# A minibinder against serine O-acetyltransferase, swap by swap

A phenylalanine on a loop of the target offered a broad aromatic ring for a binder to settle against. Around it lay an arginine, a patch of leucines and valine, and loops with backbone available for hydrogen bonding. The target was a serine O-acetyltransferase from Bacteroidota, possibly just one domain of it, and the binder was an 85-residue helical miniprotein. All structures and binding effects described here were calculated, and only experiments could confirm them.

Target sequence: MPVLPRILSEYAHRNTGTDIHPAATIGVPFMIDHSTGIVIGATAIIGNNVSIYQGVTLGALQVAKELAETKRHPTVEDNVIIYARTTILGGRTVIGRNSIIGGSVFLTKSVEPYSNVFNTHQLRITPSEKV

Starting binder: SSDIVELFGTIADVRSRENAFMFVKNMLRAIQNKGSKTAKRLKKRARLVMRMLKKGASKKELRKGFKELAEDFEAYVEDEERAEQ

The predicted pose of the binder on its target:
């Protein structure tokens, strides 16, 4: 239904909160599972066979006016997996091929190919304490 | 406005409060061991914005909070770039 497709499109956008810029260069296959909260900037380059989970940000880090660069968002090379809620910033930031980036990671620097990156405090179990 | 300010605005507008909170929490965690003036100011701002998100601040307040957070992040990034040169 014409009215319903328009409403569903806007409703889905609101529910997912996803902003993937159409100018981003994305290889194939590209898998986004549960695409809620994904942000991918206009100059991002994503290689082949990349998987990105919910809440992932590929964003800019440029602050200097004199760096009027056309590449402001990260490069994610082939066969990379980026788990939920991870943030990767910067046009010079490259996630090397065959790497796995764990959930809730915040990166502003490149990662060598064949790397596993994760937070060491992901599974903190503590007794309940009064604040 | 800068690329960082635009990004943080998108986070404030596009994400649920929970996902926006996690973005700020993850940033705070990444800089926890940094001790410069700009890092300390950024950490303080991040904690303030996290409190705003938890307490249900209005969308207008959150946009302002995220804009200020972005500006403090810019200053931190500039400091870190200088320290690396």
């Amino acid at each position: 239904m014409p009215v319903l497709p328009r409403i569903l499109s806007e409703y889905a956008h609101r529910n997912t909160g996803t902003d993937i810029h159409p100018a981003a260069t994305i290889g194939v296959p590209f898998m986004i599972d549960h695409s809620t909260g994904i942000v991918i900037g206009a100059t991002a380059i994503i290689g082949n066979n990349v998987s990105i989970y919910q809440g992932v940000t590929l964003g800019a880090l440029q602050v200097a006016k004199e760096l009027a660069e056309t590449k402001r968002h990260p490069t994610v090379e082939d066969n990379v997996i980026i788990y939920a809620r991870t943030t990767i910033l910067g046009g010079r930031t490259v996630i090397g091929r065959n790497s796995i980036i764990g959930g809730s990671v915040f990166l502003t620097k490149s990662v060598e190919p064949y790397s596993n990156v994760f937070n060491t405090h992901q599974l903190r179990i503590t007794p309940s304490e009064k604040v | 406005s800068s690329d960082i300010v635009e990004l943080f605005g998108t986070i404030a507008d596009v994400r649920s409060r929970e996902n926006a909170f996690m973005f700020v929490k993850n940033m705070l965690r990444a800089i926890q061991n940094k001790g410069s003036k700009t890092a300390k100011r950024l950490k303080k701002r991040a904690r303030l914005v996290m409190r705003m998100l938890k307490k249900g601040a209005s969308k207008k307040e959150l946009r302002k909070g995220f804009k200020e957070l972005a500006e403090d992040f810019e200053a931190y990034v500039e400091d870190e770039e200088r320290a690396e040169q």

In the starting model, the binder's helix 1 ran from target R72 and L61 toward V39, and the loop after it placed binder R15 beside target G37, G55 and T57. Helix 2 covered that phenylalanine, target F106, along with R85. Helix 4 lay against target L61, V63 and L89. Each step made one or two swaps in the parent, meaning the best design so far, and was judged against it.

## Helix 2 and the loop before it

Step 1 combined N26Q and M27I, and the predicted result, in brief, was much worse. Binder N26 had hydrogen-bonded to the backbone of target R85 and rested against S104. Glutamine, one carbon longer, kept that bond, added a bond to target T87 and leaned on F106 instead of S104. I27 touched F106 just as M27 had, but binder F23 lost its hold on target T87 and F106. The new side chains may have disturbed that aromatic packing, though neither could be blamed alone. The starting design remained the parent.

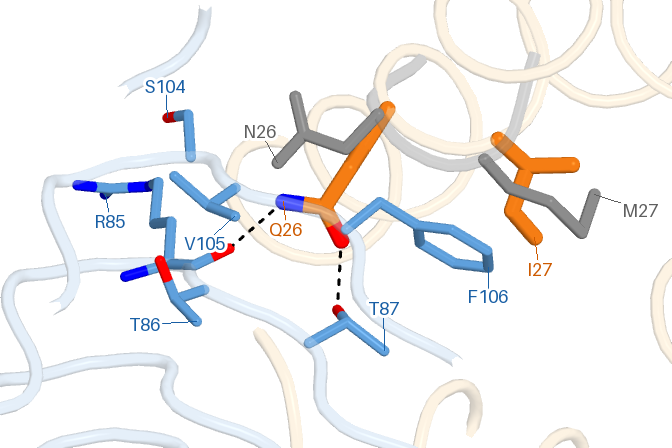
N26Q and M27I near target R85, T87, S104 and F106, with old side chains in gray, new ones in orange and target residues in blue. These views use one predicted model apiece and draw its polar contacts as dashes; the discussion ignores those that don't recur across predictions.

Step 2 changed the binder by R15F, and what followed for predicted binding was impairment. From its loop, the arginine had donated hydrogen bonds to the backbone of target G37 and G55 and bonded to T57. Phenylalanine could only lie against G37 and V39. Backbone carbonyls need donors, which a phenyl ring lacks, so the lost bonds were the likely cost. A new salt bridge from binder E18 to target R85 did not compensate, and the swap was dropped.

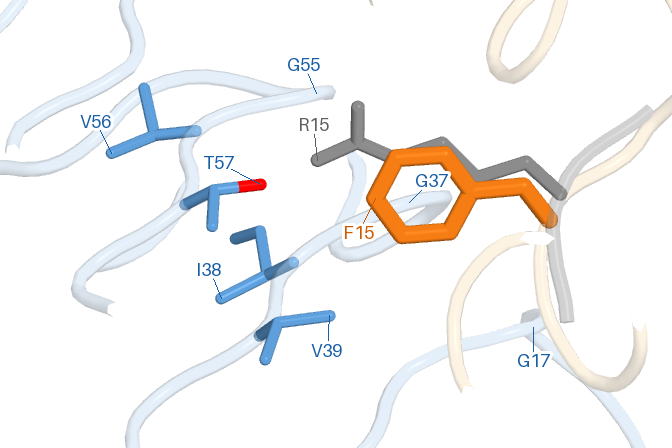
R15F beside target G37, V39, G55 and T57.

Step 3 was R15K, which on its own appeared to favor binding in the model. Lysine kept the hydrogen bonds to target G37, G55 and T57, giving up only arginine's packing against G55. Its compact ammonium tip may have fitted among these acceptors more easily than a wide, flat guanidinium group, although the contacts alone did not explain the gain. This variant became the parent.

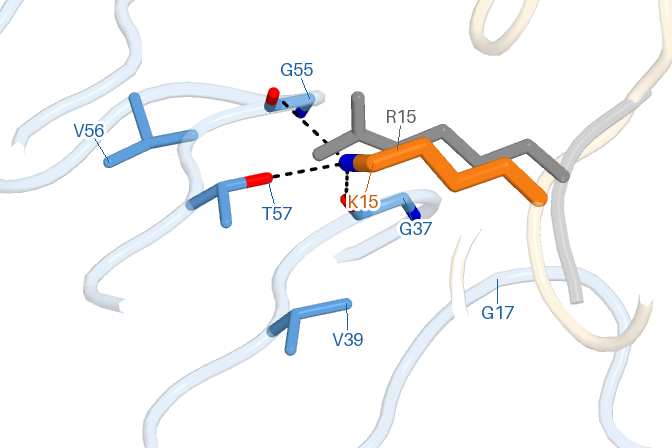
R15K among target G37, G55 and T57.

Step 4 made the N26M variant, which was predicted to bind far more weakly. Methionine sat against target S104 and F106, as asparagine did in the parent, but could not make the hydrogen bond to the R85 backbone. Binder E74 also slipped away from target V63. Since glutamine had kept that bond and still fared badly in its pair, the position seemed to need a short side chain as well as a polar one. N26 stayed.

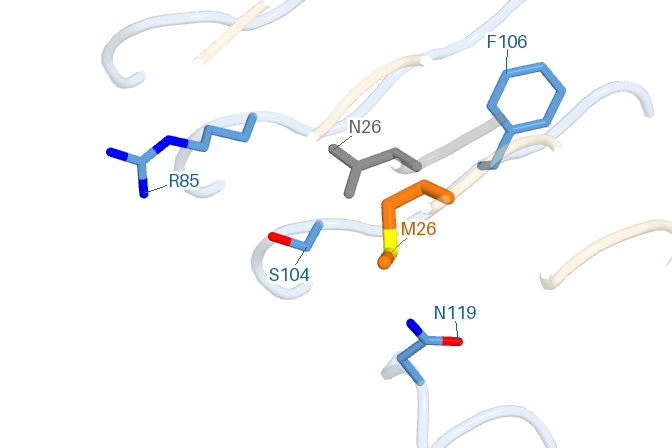
N26M near target R85, S104 and F106.

## The start of helix 1

Step 5 introduced I4N, and I would sum up the prediction as much worse. Binder I4 had packed against target L61, whereas asparagine hydrogen-bonded to the backbone of Q62. On helix 4, binder E74 and E78 lost contact with target V63 while E81 gained it, suggesting a shift at this end of the interface. A new polar bond was apparently poor payment for uncovering a hydrophobic surface, and the parent kept I4.

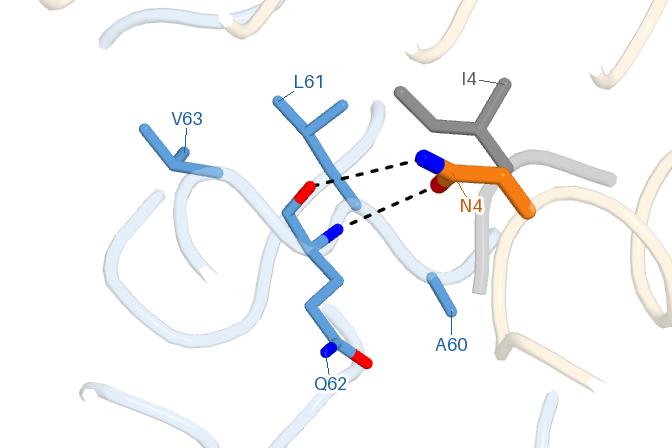
I4N next to target L61, Q62 and V63.

Step 6 altered the binder by L7K, and the computed consequence was severe impairment. Binder L7 had nestled against target G59 and L89. With lysine there, the model could no longer place the binder reliably, so no new contacts could be read. Burying a charge against a nonpolar strand surface is expensive, which offered a plausible reason. The swap was discarded.

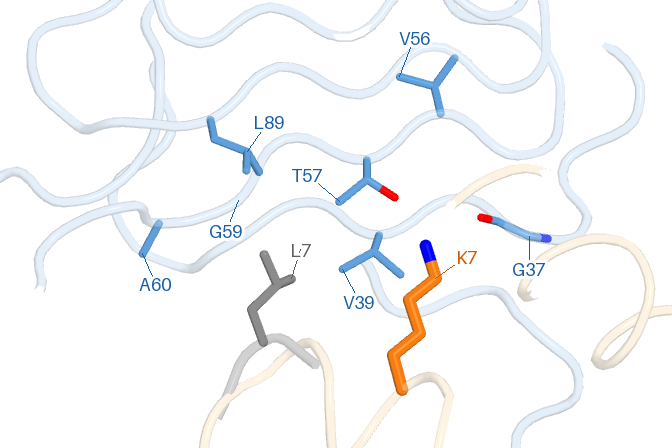
L7K laid onto the parent's pose, near target T57, G59 and L89.

Step 7 paired D3H with I11S, and together they appeared to disfavor predicted binding heavily. Binder D3 had formed a salt bridge with target R72 and touched A60 and Q62, while I11 only grazed target T57. This variant also had no dependable bound arrangement. Histidine removed the negative charge facing R72, and serine removed hydrophobic bulk that may have supported the binder's helix. Either could have mattered, and neither was kept.

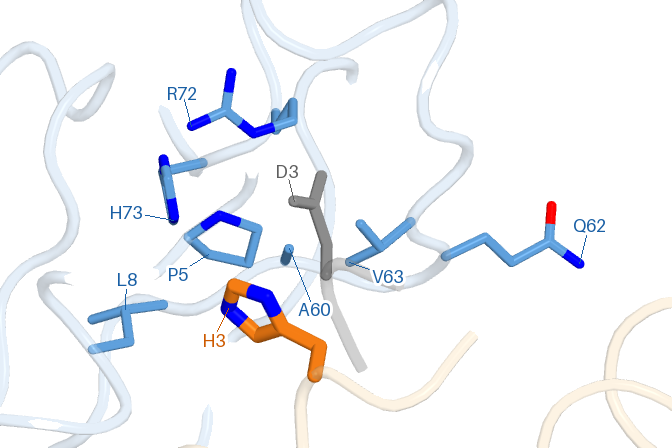
D3H, shown with target A60, Q62 and R72.

## Helix 4, helix 1 and their neighbors

Step 8 produced the A30E and E78R variant, which probably bound about as well as the parent, by the prediction. On helix 2, E30 met target F106 as alanine had, and on helix 4, R78 met target V63 as glutamate had. Long charged side chains can pack through their carbon stems while leaving their tips in water, which may explain the tolerance. With no clear gain, the parent stood.

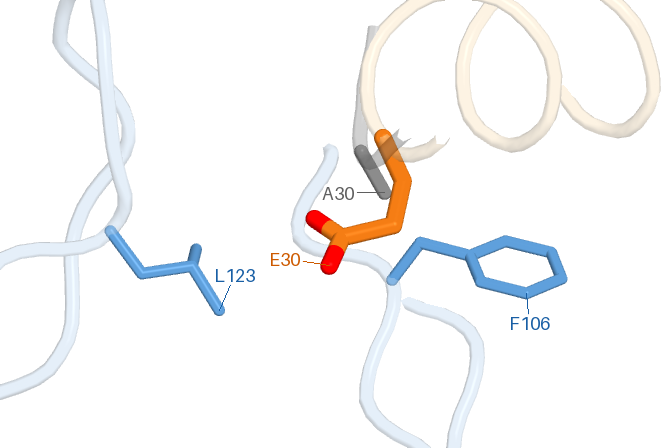
A30E beside target F106 and L123.

Step 9 brought D3E and K15T, and the word for the predicted outcome was worse. Binder E3 preserved the salt bridge to target R72 and the contact with A60. T15 merely touched target G37, without lysine's hydrogen bonds to G37, G55 and T57. Binder N19 also lost its bond to target R85, and N26 its contact with F106. Threonine's short reach was the likelier culprit, though the pair did not isolate it. Both swaps were set aside.

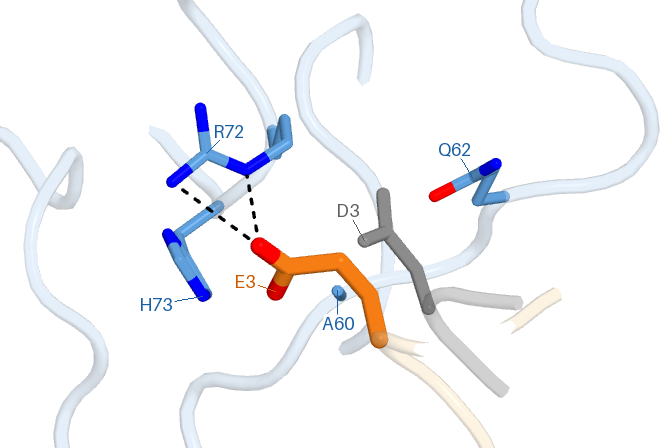
D3E near target A60, Q62 and R72.

Step 10 changed the binder by D13N and K15F, and weaker binding was the expected result. Position 13, on helix 1, had no lasting target contact with either residue. F15 again lay on target G37 and V39 without the hydrogen bonds, and binder L7 moved from target L89 to T57. This echoed R15F and strengthened the inference that position 15 needed a long, positively charged donor. The parent was unchanged.

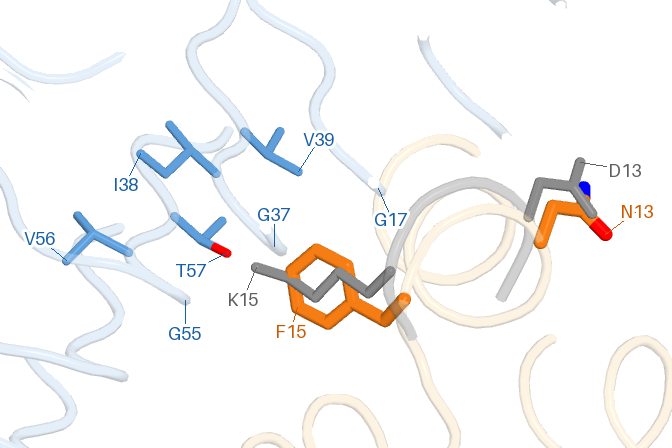
K15F and D13N, with target G37, V39, G55 and T57.

Step 11 was F73L, which taken alone appeared to disfavor binding strongly in the model. From helix 4, binder F73 had spanned target L61, L89 and F106. Leucine still reached L61 and F106 but fell short of L89. Binder L7 lost L89 too, N19 lost its bond to target R85, and N26 came away from F106. The ring seemed to fill the space between these hydrophobic residues in a way that a smaller side chain could not, and F73 was retained.

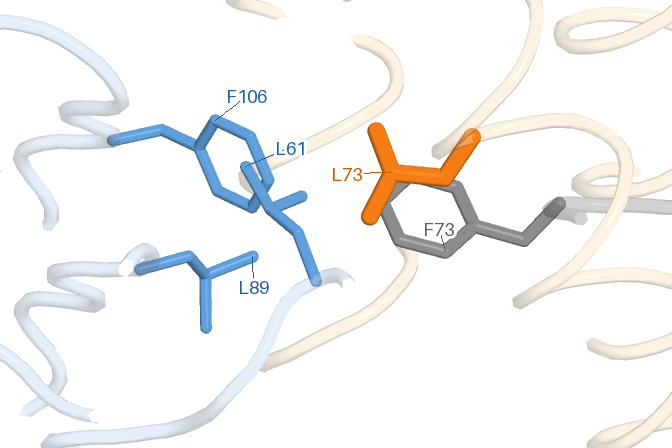
F73L among target L61, L89 and F106.

Step 12 gave the S1T and R63K variant, predicted to bind roughly as before. Binder S1, at the N-terminus, had only brushed target K65, and threonine made no persistent contact. Binder position 63, on helix 4, stayed clear of the target as either arginine or lysine. Such conservative swaps had little to disturb, and they were not carried forward.

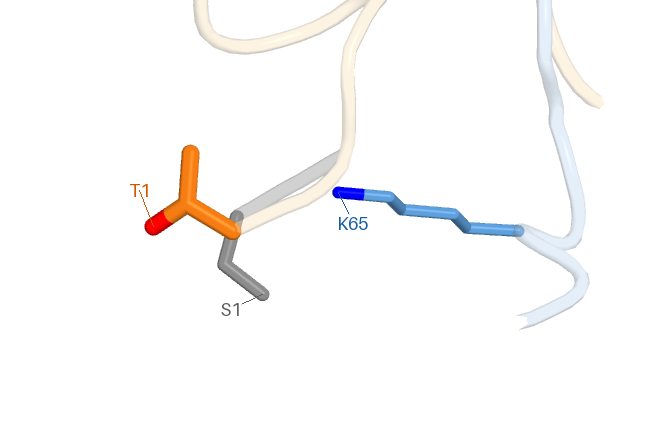
S1T near target K65.

Step 13 introduced D13L, and in a word the prediction was neutral. Neither aspartate nor leucine at this helix 1 position engaged the target steadily, so the added hydrophobic surface apparently found no partner. Binder N26 lost its contact with target F106 at no evident cost, suggesting that this touch was secondary. The parent kept D13.

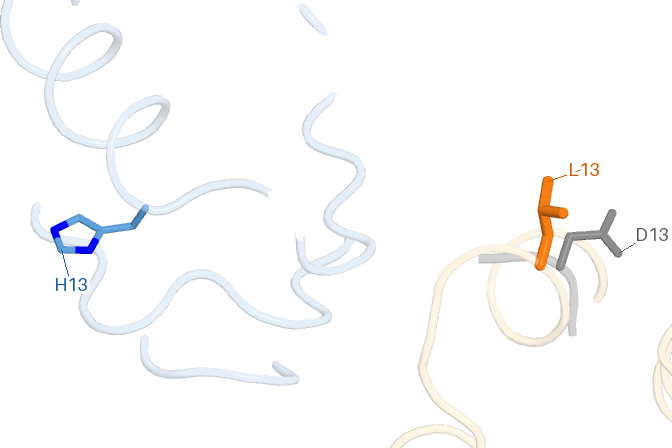
D13L near target H13.

## Around target R85 and the end of helix 1

Step 14 modified the binder with N26R and A30T, and a large impairment followed in the prediction. Binder N26 had bonded to the target R85 backbone and packed on S104 and F106, with A30 also against F106. The variant could not be positioned on the target with any certainty. Arginine brought bulk and positive charge close to target R85, and the result fitted the pattern of longer residues faring badly at 26. Branched threonine might also have contributed, and both swaps were rejected.

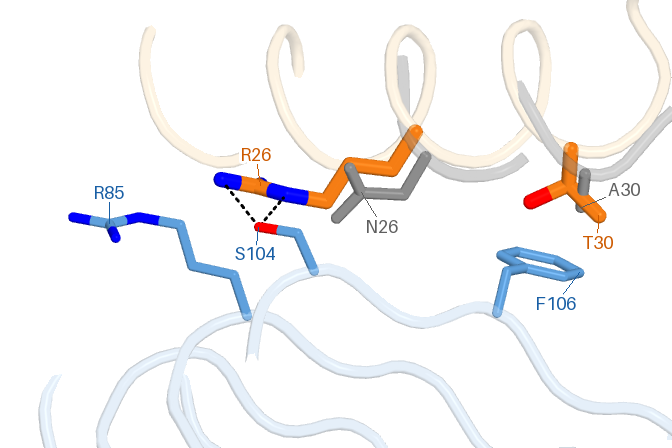
N26R and A30T near target R85, S104 and F106.

Step 15 joined N19D and M22A, which together appeared to favor predicted binding. Both sat on helix 2, facing target R85. The hydrogen bond from binder N19 became a salt bridge from binder D19, and alanine still touched R85 where methionine had. A carboxylate complements arginine, and the smaller neighbor may have given it room, but the credit could not be divided. The pair entered the new parent.

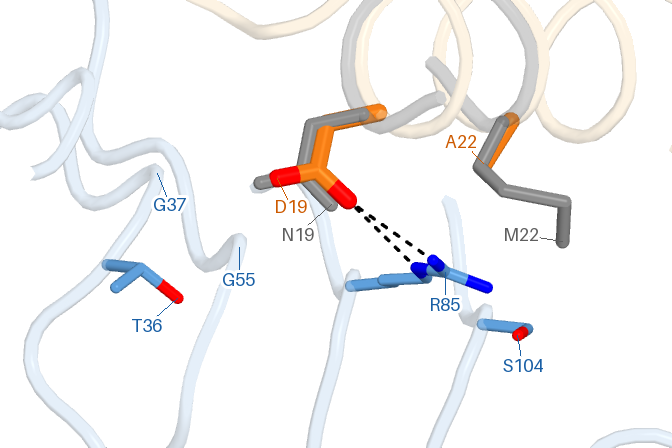
N19D and M22A beside target R85, with G55 and S104 nearby.

Step 16 made the A12L and A20Q variant, which probably bound better, according to the model. Neither binder position 12, on helix 1, nor 20, on helix 2, had a steady target contact before or after. The only addition was binder V14 packing against target V39. The swaps may have adjusted how the helices sat together, but the contacts left the gain largely unexplained. Both were carried forward.

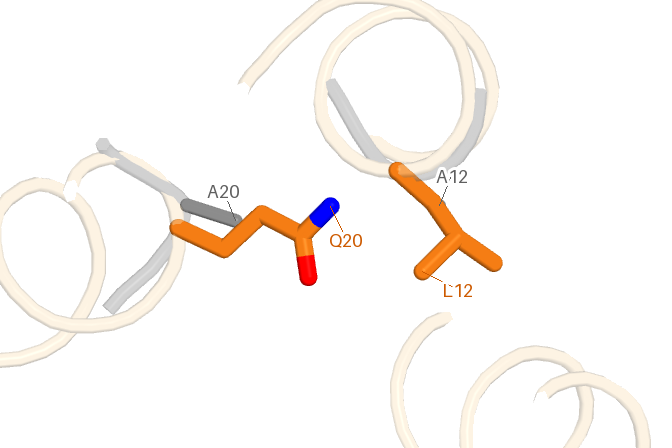
A12L and A20Q, with no target residue close enough to be drawn.

Step 17 combined V14N and E74R, and I would call the predicted outcome worse. At the end of helix 1, binder V14 had packed against target G17, T18, D19 and V39. Asparagine touched target H13 and hydrogen-bonded to target D19, but left G17, T18 and V39. On helix 4, R74 met target V63 as glutamate had. The loss of valine's snug nonpolar fit was the more visible change, though the charge reversal could not be excused. The parent stayed as it was.

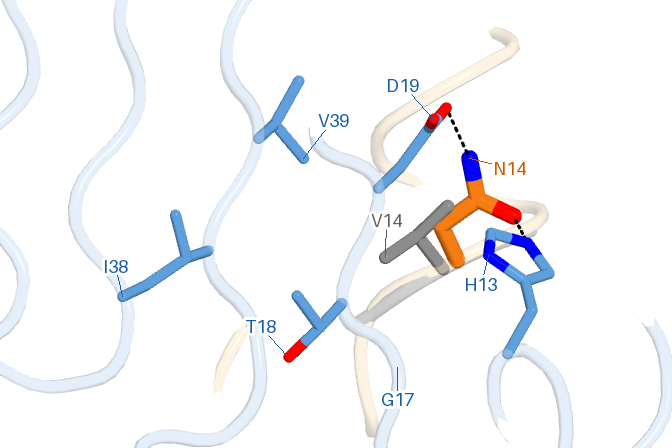
V14N among target H13, G17, T18, D19 and V39.

## The interface as a whole

The best design came from step 16 and carried A12L, R15K, N19D, A20Q and M22A. It was predicted to bind far better than the start, with a confidently modelled interface.

Final binder: SSDIVELFGTILDVKSREDQFAFVKNMLRAIQNKGSKTAKRLKKRARLVMRMLKKGASKKELRKGFKELAEDFEAYVEDEERAEQ

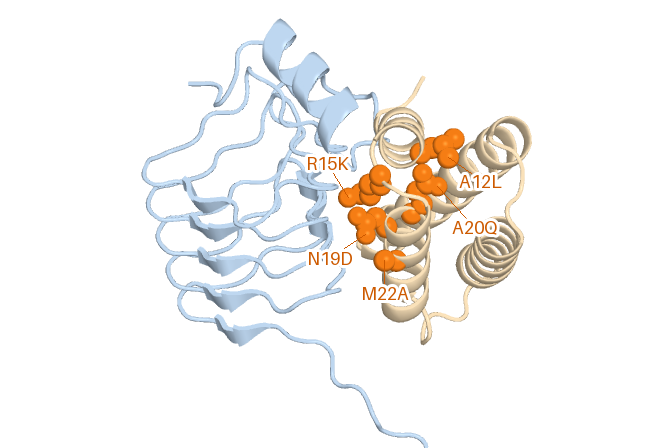
The final complex, with the target in pale blue, the binder in pale orange and side chains that differ from the start as orange spheres.

The predictions favored a well-filled hydrophobic center: binder I4, L7 and aromatic F73 over target L61, V63, L89 and F106, with F23 and M27 also covering F106. They disfavored polar or charged residues at 4 and 7 and a smaller side chain at 73. More tentatively, they favored valine at 14 against target V39.

Around that center, the predictions favored polar groups of the right reach. Lysine did best at binder position 15, bonding to target G37, G55 and T57, while variants with phenylalanine or threonine fell short. Position 26 called for a short asparagine at the target R85 backbone, with longer residues best avoided. Aspartate at 19, together with alanine at 22, suited the R85 side chain, and an acid at 3 complemented target R72. Binder positions 1, 13 and 63 looked tolerant of the swaps tried, as did the pair of swaps at 30 and 78.